The target is a gamma-glutamylcyclotransferase family protein from Betaproteobacteria.

Target sequence: MPNLVFVFGTLKEGFPNFTTNKGVRVGGTFMTVERYPLYLVGERFTPWLVDAAGEGEQVVGQVFEVDEPALAAMDALERITEPDGYRRVTLEVETLGDAQRTTLGVQVYIKPREQLTPTEVRLGPLQEYTLEHAKLYRRRSL

Starting nanobody, numbered sequentially along the chain: DVQLQESGGGLVQAGGSLRLSCAASGSISNFLAVGWWRQAPGKEREFVARIFRDGTIQLADSVKGRFTISIDSAENTLALQMNRLKPEDTAVYYCFAIARQIYWGQGTQVTVSS

This is the structural model for those sequences.
């Protein structure tokens, strides 16, 4: 059965890695209920959502209905089994700009706080990863 | 907790029509969205149609012009009117609702004979 996945960075519709996201978009825009730091990190300007609830901003993103094959493809892109990869966790998001606010439990790719070297932060904390930010992004080579 | 129950599936000849219904235990008007996915034998599940709380409708390209999704507020049911059915529409059709989480029905079989 499909899962709800929140994307805030390159997997968003219109962004560099969207071709890997085979989900069906739940229309509208969402934001995290809690605050989280969203940074552009390192030489590739990679958007990291850091597992430090209460810091940063409520982060704006998109929600997708994602079946198991699609989830596996996203997991591979995010390298969730690697020591330096993301971890897929559950958090809450809420509808943005909707007259009736709805809170959803969703899965998200987050970076453990321990992976962040402060001197590698290039920009942030951000509320939203934009197309201007995406111009800086470089895909992992090799 | 949300309970969803589909009905209206069955066997139909190509070119025919069927109407699926989905009854919900909670008020459908309060869900963020309600809709249908389907799964054909040996295939991945496929999005079919969704209606959002604000009335916005999304249909898969494969069913545009043939399927209509609607809500009957008085009966608290979601409906899928399926016209000009093709053998390729043969699948188990699942009702779903999005609220705090995504909820699923048990599915109803639609079989379209050539």
């Amino acid at each position: 059965m499909p899962n709800l996945v929140f994307v805030f960075g390159t997997l968003k519709e219109g962004f560099p890695n969207f071709t890997t996201n085979k989900g069906v978009r739940v229309g509208g825009t969402f934001m995290t209920v809690e605050r989280y730091p969203l940074y552009l990190v390192g030489e590739r300007f990679t958007p990291w959502l850091v597992d430090a609830a209460g810091e940063g901003e409520q982060v704006v993103g998109q929600v997708f209905e994602v079946d198991e094959p699609a989830l596996a493809a996203m997991d591979a892109l995010e390298r969730i089994t690697e020591p330096d990869g993301y971890r897929r966790v559950t958090l809450e998001v809420e509808t943005l700009g909707d007259a009736q606010r709805t809170t959803l439990g969703v899965q998200v790719y987050i970076k453990p706080r321990e992976q962040l070297t402060p001197t590698e932060v290039r920009l942030g904390p951000l509320q939203e990863y934009t197309l201007e930010h995406a111009k800086l992004y470089r895909r992992r080579s090799l | 907790d949300v309970q969803l129950q589909e009905s209206g599936g069955g066997l139909v000849q190509a070119g025919g029509s069927l109407r699926l219904s989905c009854a919900a235990s909670g008020s459908i008007s309060n869900f963020l969205a309600v809709g249908w996915w389907r799964q054909a034998p040996g295939k991945e599940r496929e999005f079919v149609a969704r209606i959002f709380r604000d009335g916005t409708i999304q249909l898969a390209d494969s069913v545009k012009g043939r399927f209509t999704i609607s809500i009957d507020s008085a009966e608290n049911t979601l409906a899928l009117q399926m016209n000009r059915l093709k053998p390729e529409d043969t699948a188990v059709y699942y009702c779903f609702a999005i609220a705090r989480q995504i909820y699923w029905g048990q599915g109803t079989q639609v079989t379209v004979s050539s």

All structures and outcomes here were computed from predicted interfaces rather than measured.

The first variant combined T56S in CDR2 with F96N in CDR3. The binder's Thr56 had no lasting target contact, while its Phe96 lay against the target's Glu65. The pair was predicted to improve binding and became the current lead. Ser56 stayed clear of the target, and Asn96 hydrogen-bonded to Glu65, which lost its bond to the binder's framework Trp37. An amide is a plausible partner for a carboxylate, but neither swap was tested alone.

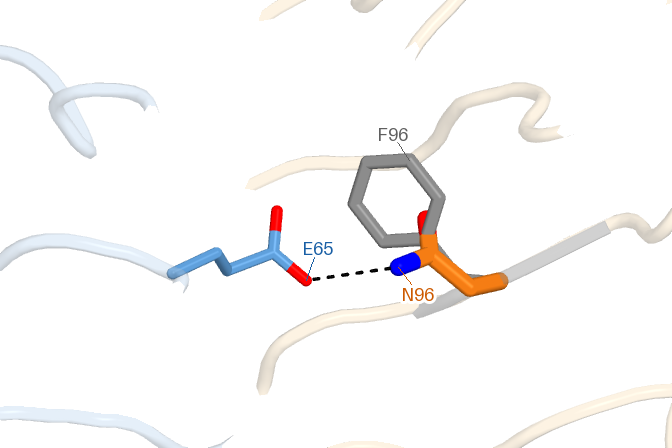
F96N beside the target's Glu65, with the old side chain gray, the new one orange and target residues blue. Throughout, dashed lines are the polar contacts of just the one model drawn; the discussion ignores those that don't recur across predictions.

Next came L32S, F52L and R100K. In CDR1, Leu32 touched the target's Val26, Phe30, Thr95 and Leu104, and in CDR2, Phe52 covered target Val26 and Gly27. CDR3's Arg100 formed a salt bridge with target Glu92 and a backbone-to-backbone hydrogen bond with target Gly105. The result was a large predicted loss, with no reliable placement of the binder. Serine may have left a largely nonpolar patch uncovered, though the other swaps could also have contributed.

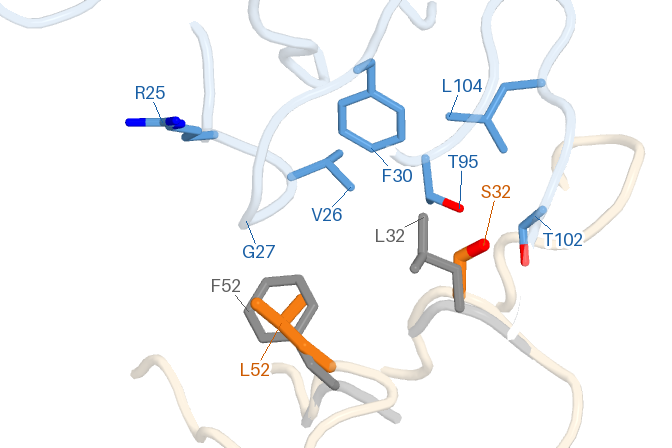
L32S and F52L, laid onto the earlier pose, near target Val26, Gly27, Phe30, Thr95 and Leu104.

R53Q and R100S replaced two binder arginines. Arg53 in CDR2 paired with the target's Asp98 and hydrogen-bonded to its Thr102 and Gln100 backbone, while Arg100 held target Glu92 and Gly105. By the model, this variant was far less likely to bind, and its position was uncertain. Neutral glutamine cannot reproduce the charge pairing of Arg53, a possible cause that could not be separated from R100S.

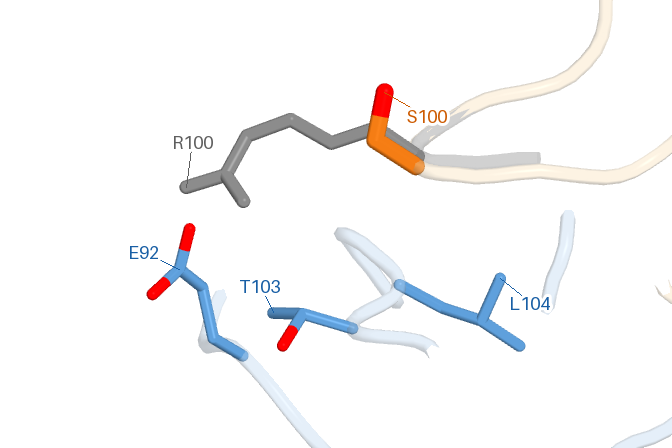
R100S near target Glu92, Thr103 and Leu104.

I102F was tried alone, at a CDR3 isoleucine nestled against the target's Asn3, Leu4 and Glu65. It was predicted to impair binding severely. No dependable complex emerged, which suggests that a broad, rigid ring fitted poorly where the smaller branched chain had sat.

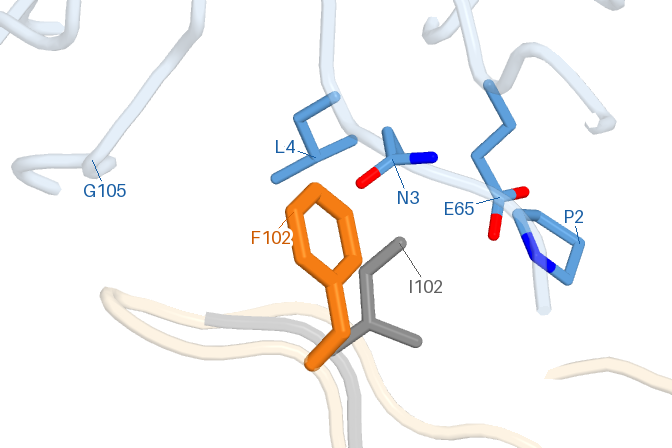
I102F, laid onto the earlier pose, among target Pro2, Asn3, Leu4 and Glu65.

Another variant joined Q58Y to I98H. CDR2's Gln58 only grazed the target's Val24 and Arg25, whereas CDR3's Ile98 rested on target Val26 and Glu65. A large predicted loss followed, and the model could not settle on a pose. A polar ring may be a poor substitute for isoleucine beside valine, although the added bulk of Tyr58 might also have mattered.

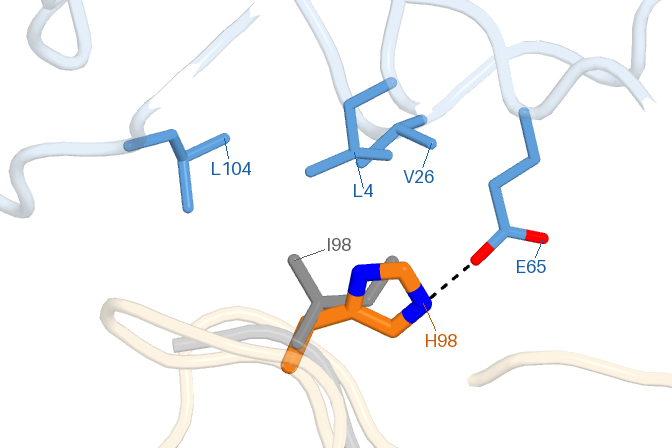
I98H near target Leu4, Val26, Glu65 and Leu104.

A99I and I102N both altered CDR3. Ala99 brushed the target's strand from Thr102 to Leu104, and Ile102 met target Asn3, Leu4 and Glu65. Together they made the binder much less likely to bind, by the model, and left its placement unresolved. Isoleucine may have crowded the strand, or asparagine may have been too short to replace the lost packing.

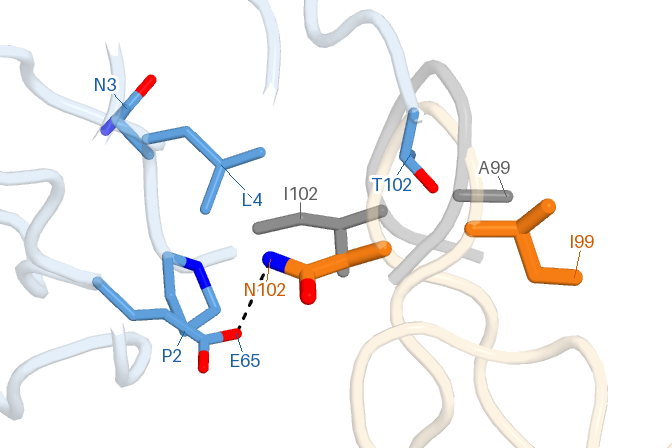
I102N and A99I near target Pro2, Asn3, Leu4, Glu65 and Thr102.

R50A, F52Y and A99M came together. CDR2's Arg50 made a salt bridge with the target's Glu65 and a hydrogen bond to its Arg25 backbone. The binder's Phe52 lay over target Val26 and Gly27, and its Ala99 skimmed target Thr102 to Leu104. The set was predicted to impair binding greatly, and gave no trustworthy pose. Alanine can make neither of arginine's side-chain bonds, making R50A a reasonable but unproven suspect.

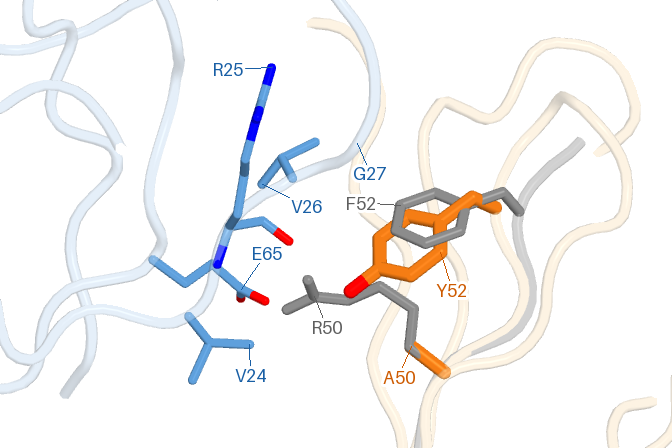
F52Y and R50A, laid onto the earlier pose, by target Arg25, Val26, Gly27 and Glu65.

N30G changed a CDR1 residue that lightly touched the target's Gln100, and R50L changed the arginine linking target Arg25 and Glu65. This produced a large predicted loss, without a well-defined complex. Leucine offers nothing to a carboxylate or a backbone carbonyl, and glycine may also have loosened the loop.

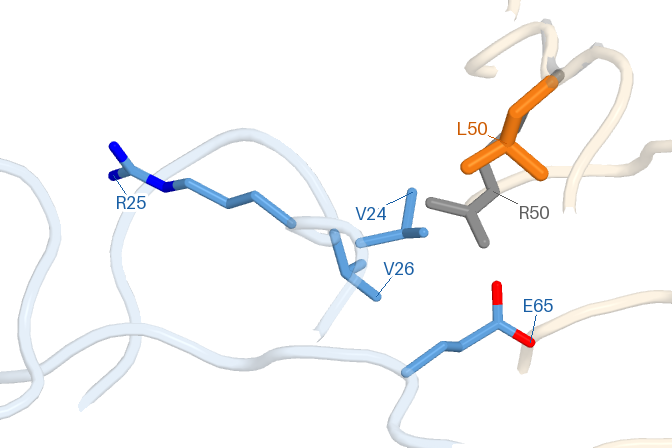
R50L, laid onto the earlier pose, near target Val24, Arg25, Val26 and Glu65.

F52Y was then tested by itself, adding a hydroxyl to the binder ring that covered the target's Val26 and Gly27. It brought a large predicted gain and became the current lead. Tyr52 stayed against Gly27 and hydrogen-bonded to its backbone. Glycine leaves the main chain accessible, so tyrosine probably won by adding a polar anchor while keeping a flat ring. The earlier loss with F52Y therefore pointed toward its companions, R50A and A99M.

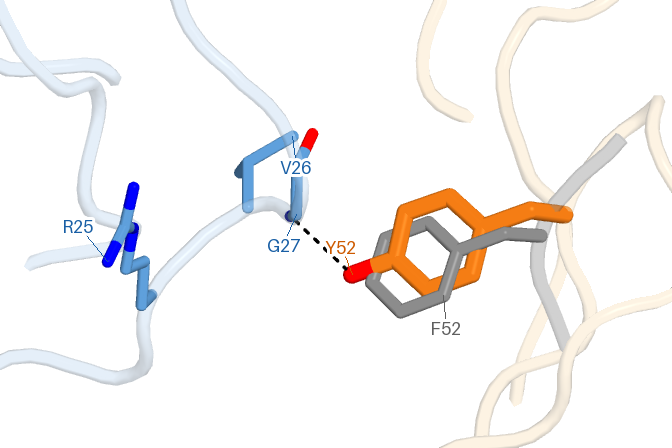
F52Y beside target Arg25, Val26 and Gly27.

V34I altered a CDR1 residue with no persistent target contact, and I102Q replaced the isoleucine touching target Pro2, Asn3, Leu4 and Glu65. The variant was more likely to bind, by the model, and took over as the current lead. Ile34 remained away from the target. Gln102 kept contact with Leu4 and hydrogen-bonded to the Pro2 backbone, though the binder's Asn96 and Ile98 loosened their hold on Glu65. Glutamine's reach may have allowed a bond that asparagine could not make, but V34I may share the credit.

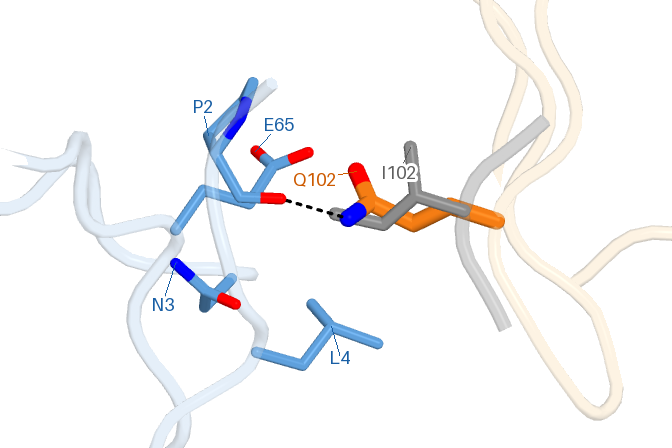
I102Q among target Pro2, Asn3, Leu4 and Glu65.

R50M and I98M put methionine in place of the binder arginine paired with target Glu65 and the isoleucine lying on target Val26. The predicted loss was large, and the binder found no convincing position. Methionine has much of arginine's length but no charge, and it is floppier than isoleucine, so either swap could have been costly.

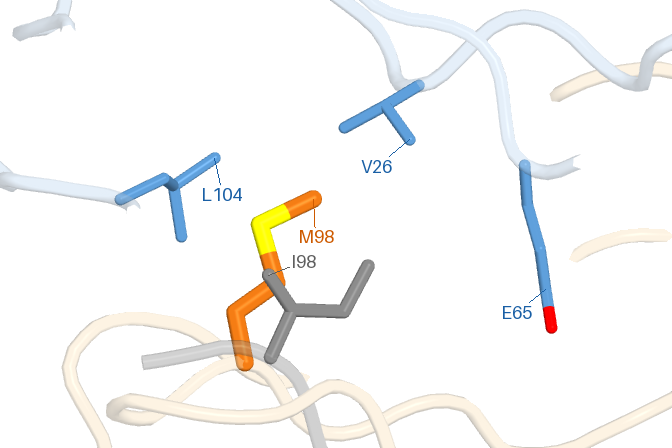
I98M near target Val26, Glu65 and Leu104.

Y52W, I98E and A99W followed. The binder's Tyr52 touched the target's Val26 and bonded to its Gly27, Ile98 also met Val26, and Ala99 lay at the edge of target Thr102 to Leu104. These swaps were predicted to impair binding sharply, with no credible pose. Possible causes included the lost hydroxyl, tryptophan's bulk and a new negative charge near target Glu65.

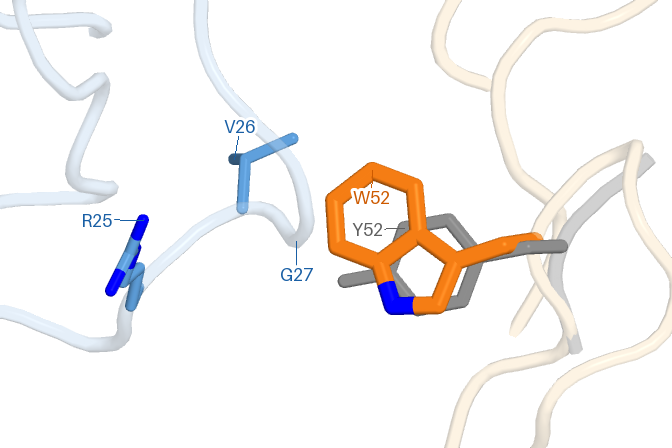
Y52W, laid onto the earlier pose, over target Arg25, Val26 and Gly27.

N96F and Q102I restored two starting residues, alongside R100D. The binder's Asn96 by now scarcely reached target Glu65, Gln102 engaged target Pro2 and Leu4, and Arg100 still held target Glu92 and Gly105. The combination gave a predicted gain and became the current lead. Phe96 and Ile102 both pressed against Glu65, the binder's Trp37 regained its hydrogen bond to it, and framework Arg45 formed a salt bridge with target Asp67. Asp100 gave up the Glu92 pairing but kept the Gly105 bond, which uses only backbone atoms. That pairing was evidently dispensable here, and tighter enclosure of Glu65 may have helped.

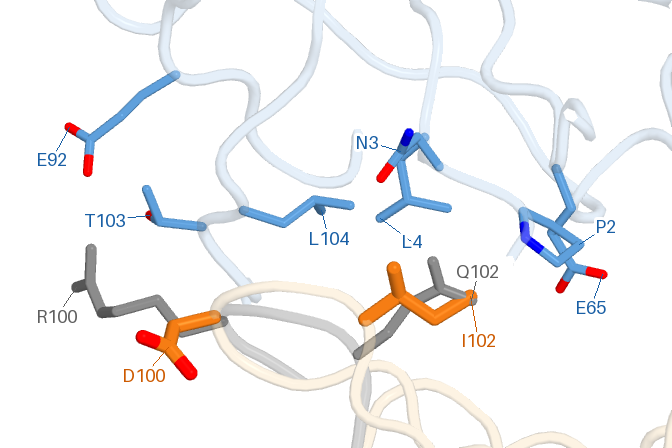
Q102I and R100D with target Pro2, Leu4, Glu65, Glu92, Thr103 and Leu104.

R50Q and A99G changed the binder arginine bound to target Arg25 and Glu65 and the alanine skirting target Thr102 to Leu104. By the model, the variant was far less likely to bind. Gln50 hydrogen-bonded to both of arginine's partners, and Gly99 remained a marginal contact. However, the salt bridge to Glu65 was gone, as was the one between the binder's Arg45 and target Asp67. Neutral hydrogen bonds may not have replaced charge pairing, and glycine may have made CDR3 too mobile.

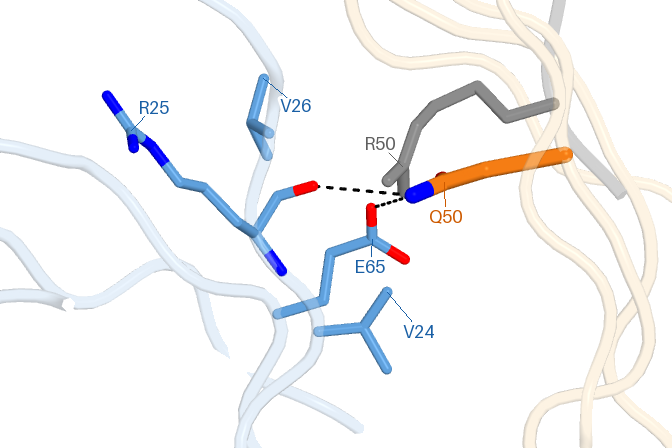
R50Q near target Val24, Arg25, Val26 and Glu65.

R50S and Y52R moved the arginine along CDR2. Before the swaps, Arg50 held the target's Arg25 and Glu65, and Tyr52 held its Gly27. This was predicted to impair binding. Ser50 made no sustained contact, while Arg52 took over the bond to the Arg25 backbone and leaned on Gly27 without bonding to it. The Glu65 and Asp67 salt bridges both disappeared. The relocated arginine may have partly compensated, since this loss was milder than the others involving position 50.

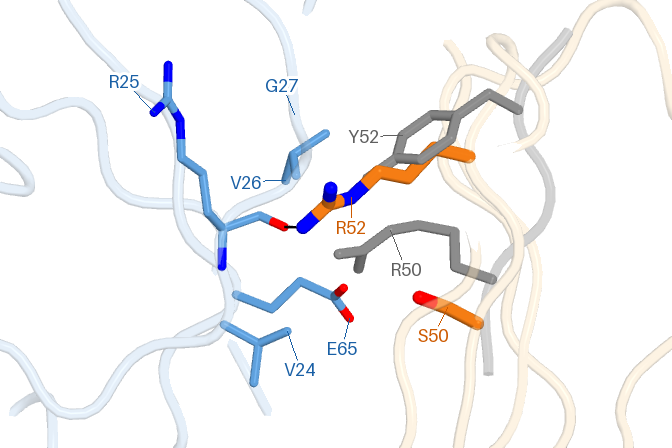
Y52R and R50S near target Arg25, Val26, Gly27 and Glu65.

S29L, A99L and D100R were combined. CDR1's Ser29 had no regular target contact, Ala99 just reached target Thr102 to Leu104, and Asp100 shared a backbone bond with target Gly105. The outcome was a predicted loss. Leu29 stayed off the target, Leu99 added no firm packing, and Arg100 kept the backbone bond without recovering the Glu92 salt bridge. The contacts did not explain the decline.

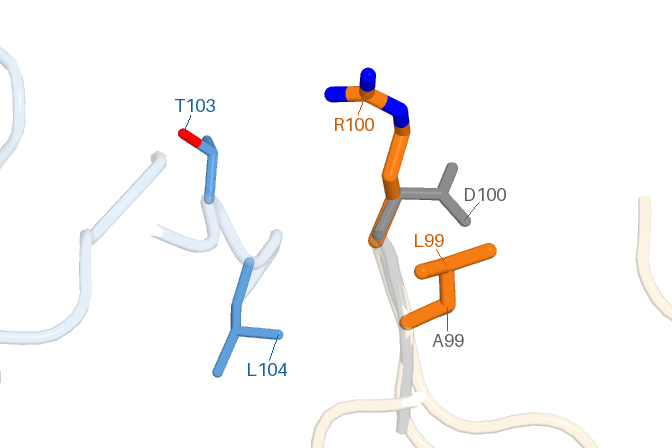
D100R and A99L beside target Thr103 and Leu104.

The best design overall was the lead formed by N96F, R100D and Q102I. It differed from the start by V34I, F52Y, T56S and R100D, and was far more likely to bind, by the model, with a confidently predicted interface.

Final sequence: DVQLQESGGGLVQAGGSLRLSCAASGSISNFLAIGWWRQAPGKEREFVARIYRDGSIQLADSVKGRFTISIDSAENTLALQMNRLKPEDTAVYYCFAIADQIYWGQGTQVTVSS

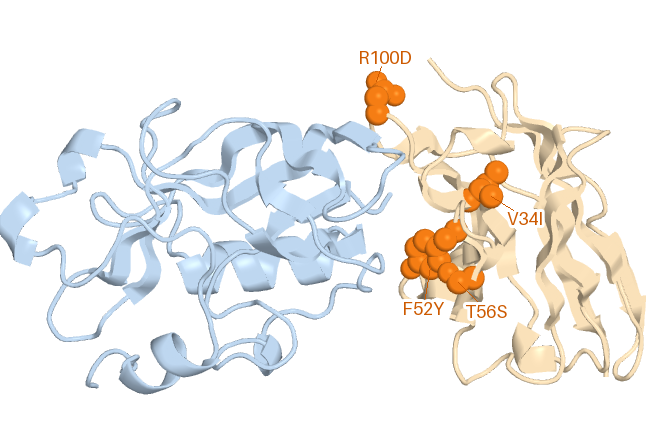
The whole final complex, with the target pale blue, the binder pale orange and side chains that differ from the start as orange spheres.

For this target, the predictions favored a binder that surrounds Glu65 with a positive charge from Arg50, a hydrogen bond from Trp37, and packing from Phe96 and Ile102. They also favored tyrosine at binder position 52 against target Gly27, the only gain traced to a single swap. The binder's Arg53 and Arg45 supplied charge partners for target Asp98 and Asp67. Nonpolar side chains covered the rest: binder Leu32 on target Phe30 and Thr95, Ile98 on target Leu4 and Val26, and framework Phe47 and Trp104 on target Val24 and the N-terminus, respectively. Binder position 100 contributed through its backbone bond to target Gly105 and did not need a positive charge.

The predictions disfavored phenylalanine at binder position 102, although glutamine was tolerated there. Every variant that replaced the binder's Arg50, Ile98 or Ala99 also fared worse, as did those replacing Leu32 or Arg53. Those swaps always came with others, so keeping these residues is the course the predictions favor, without showing that each is essential.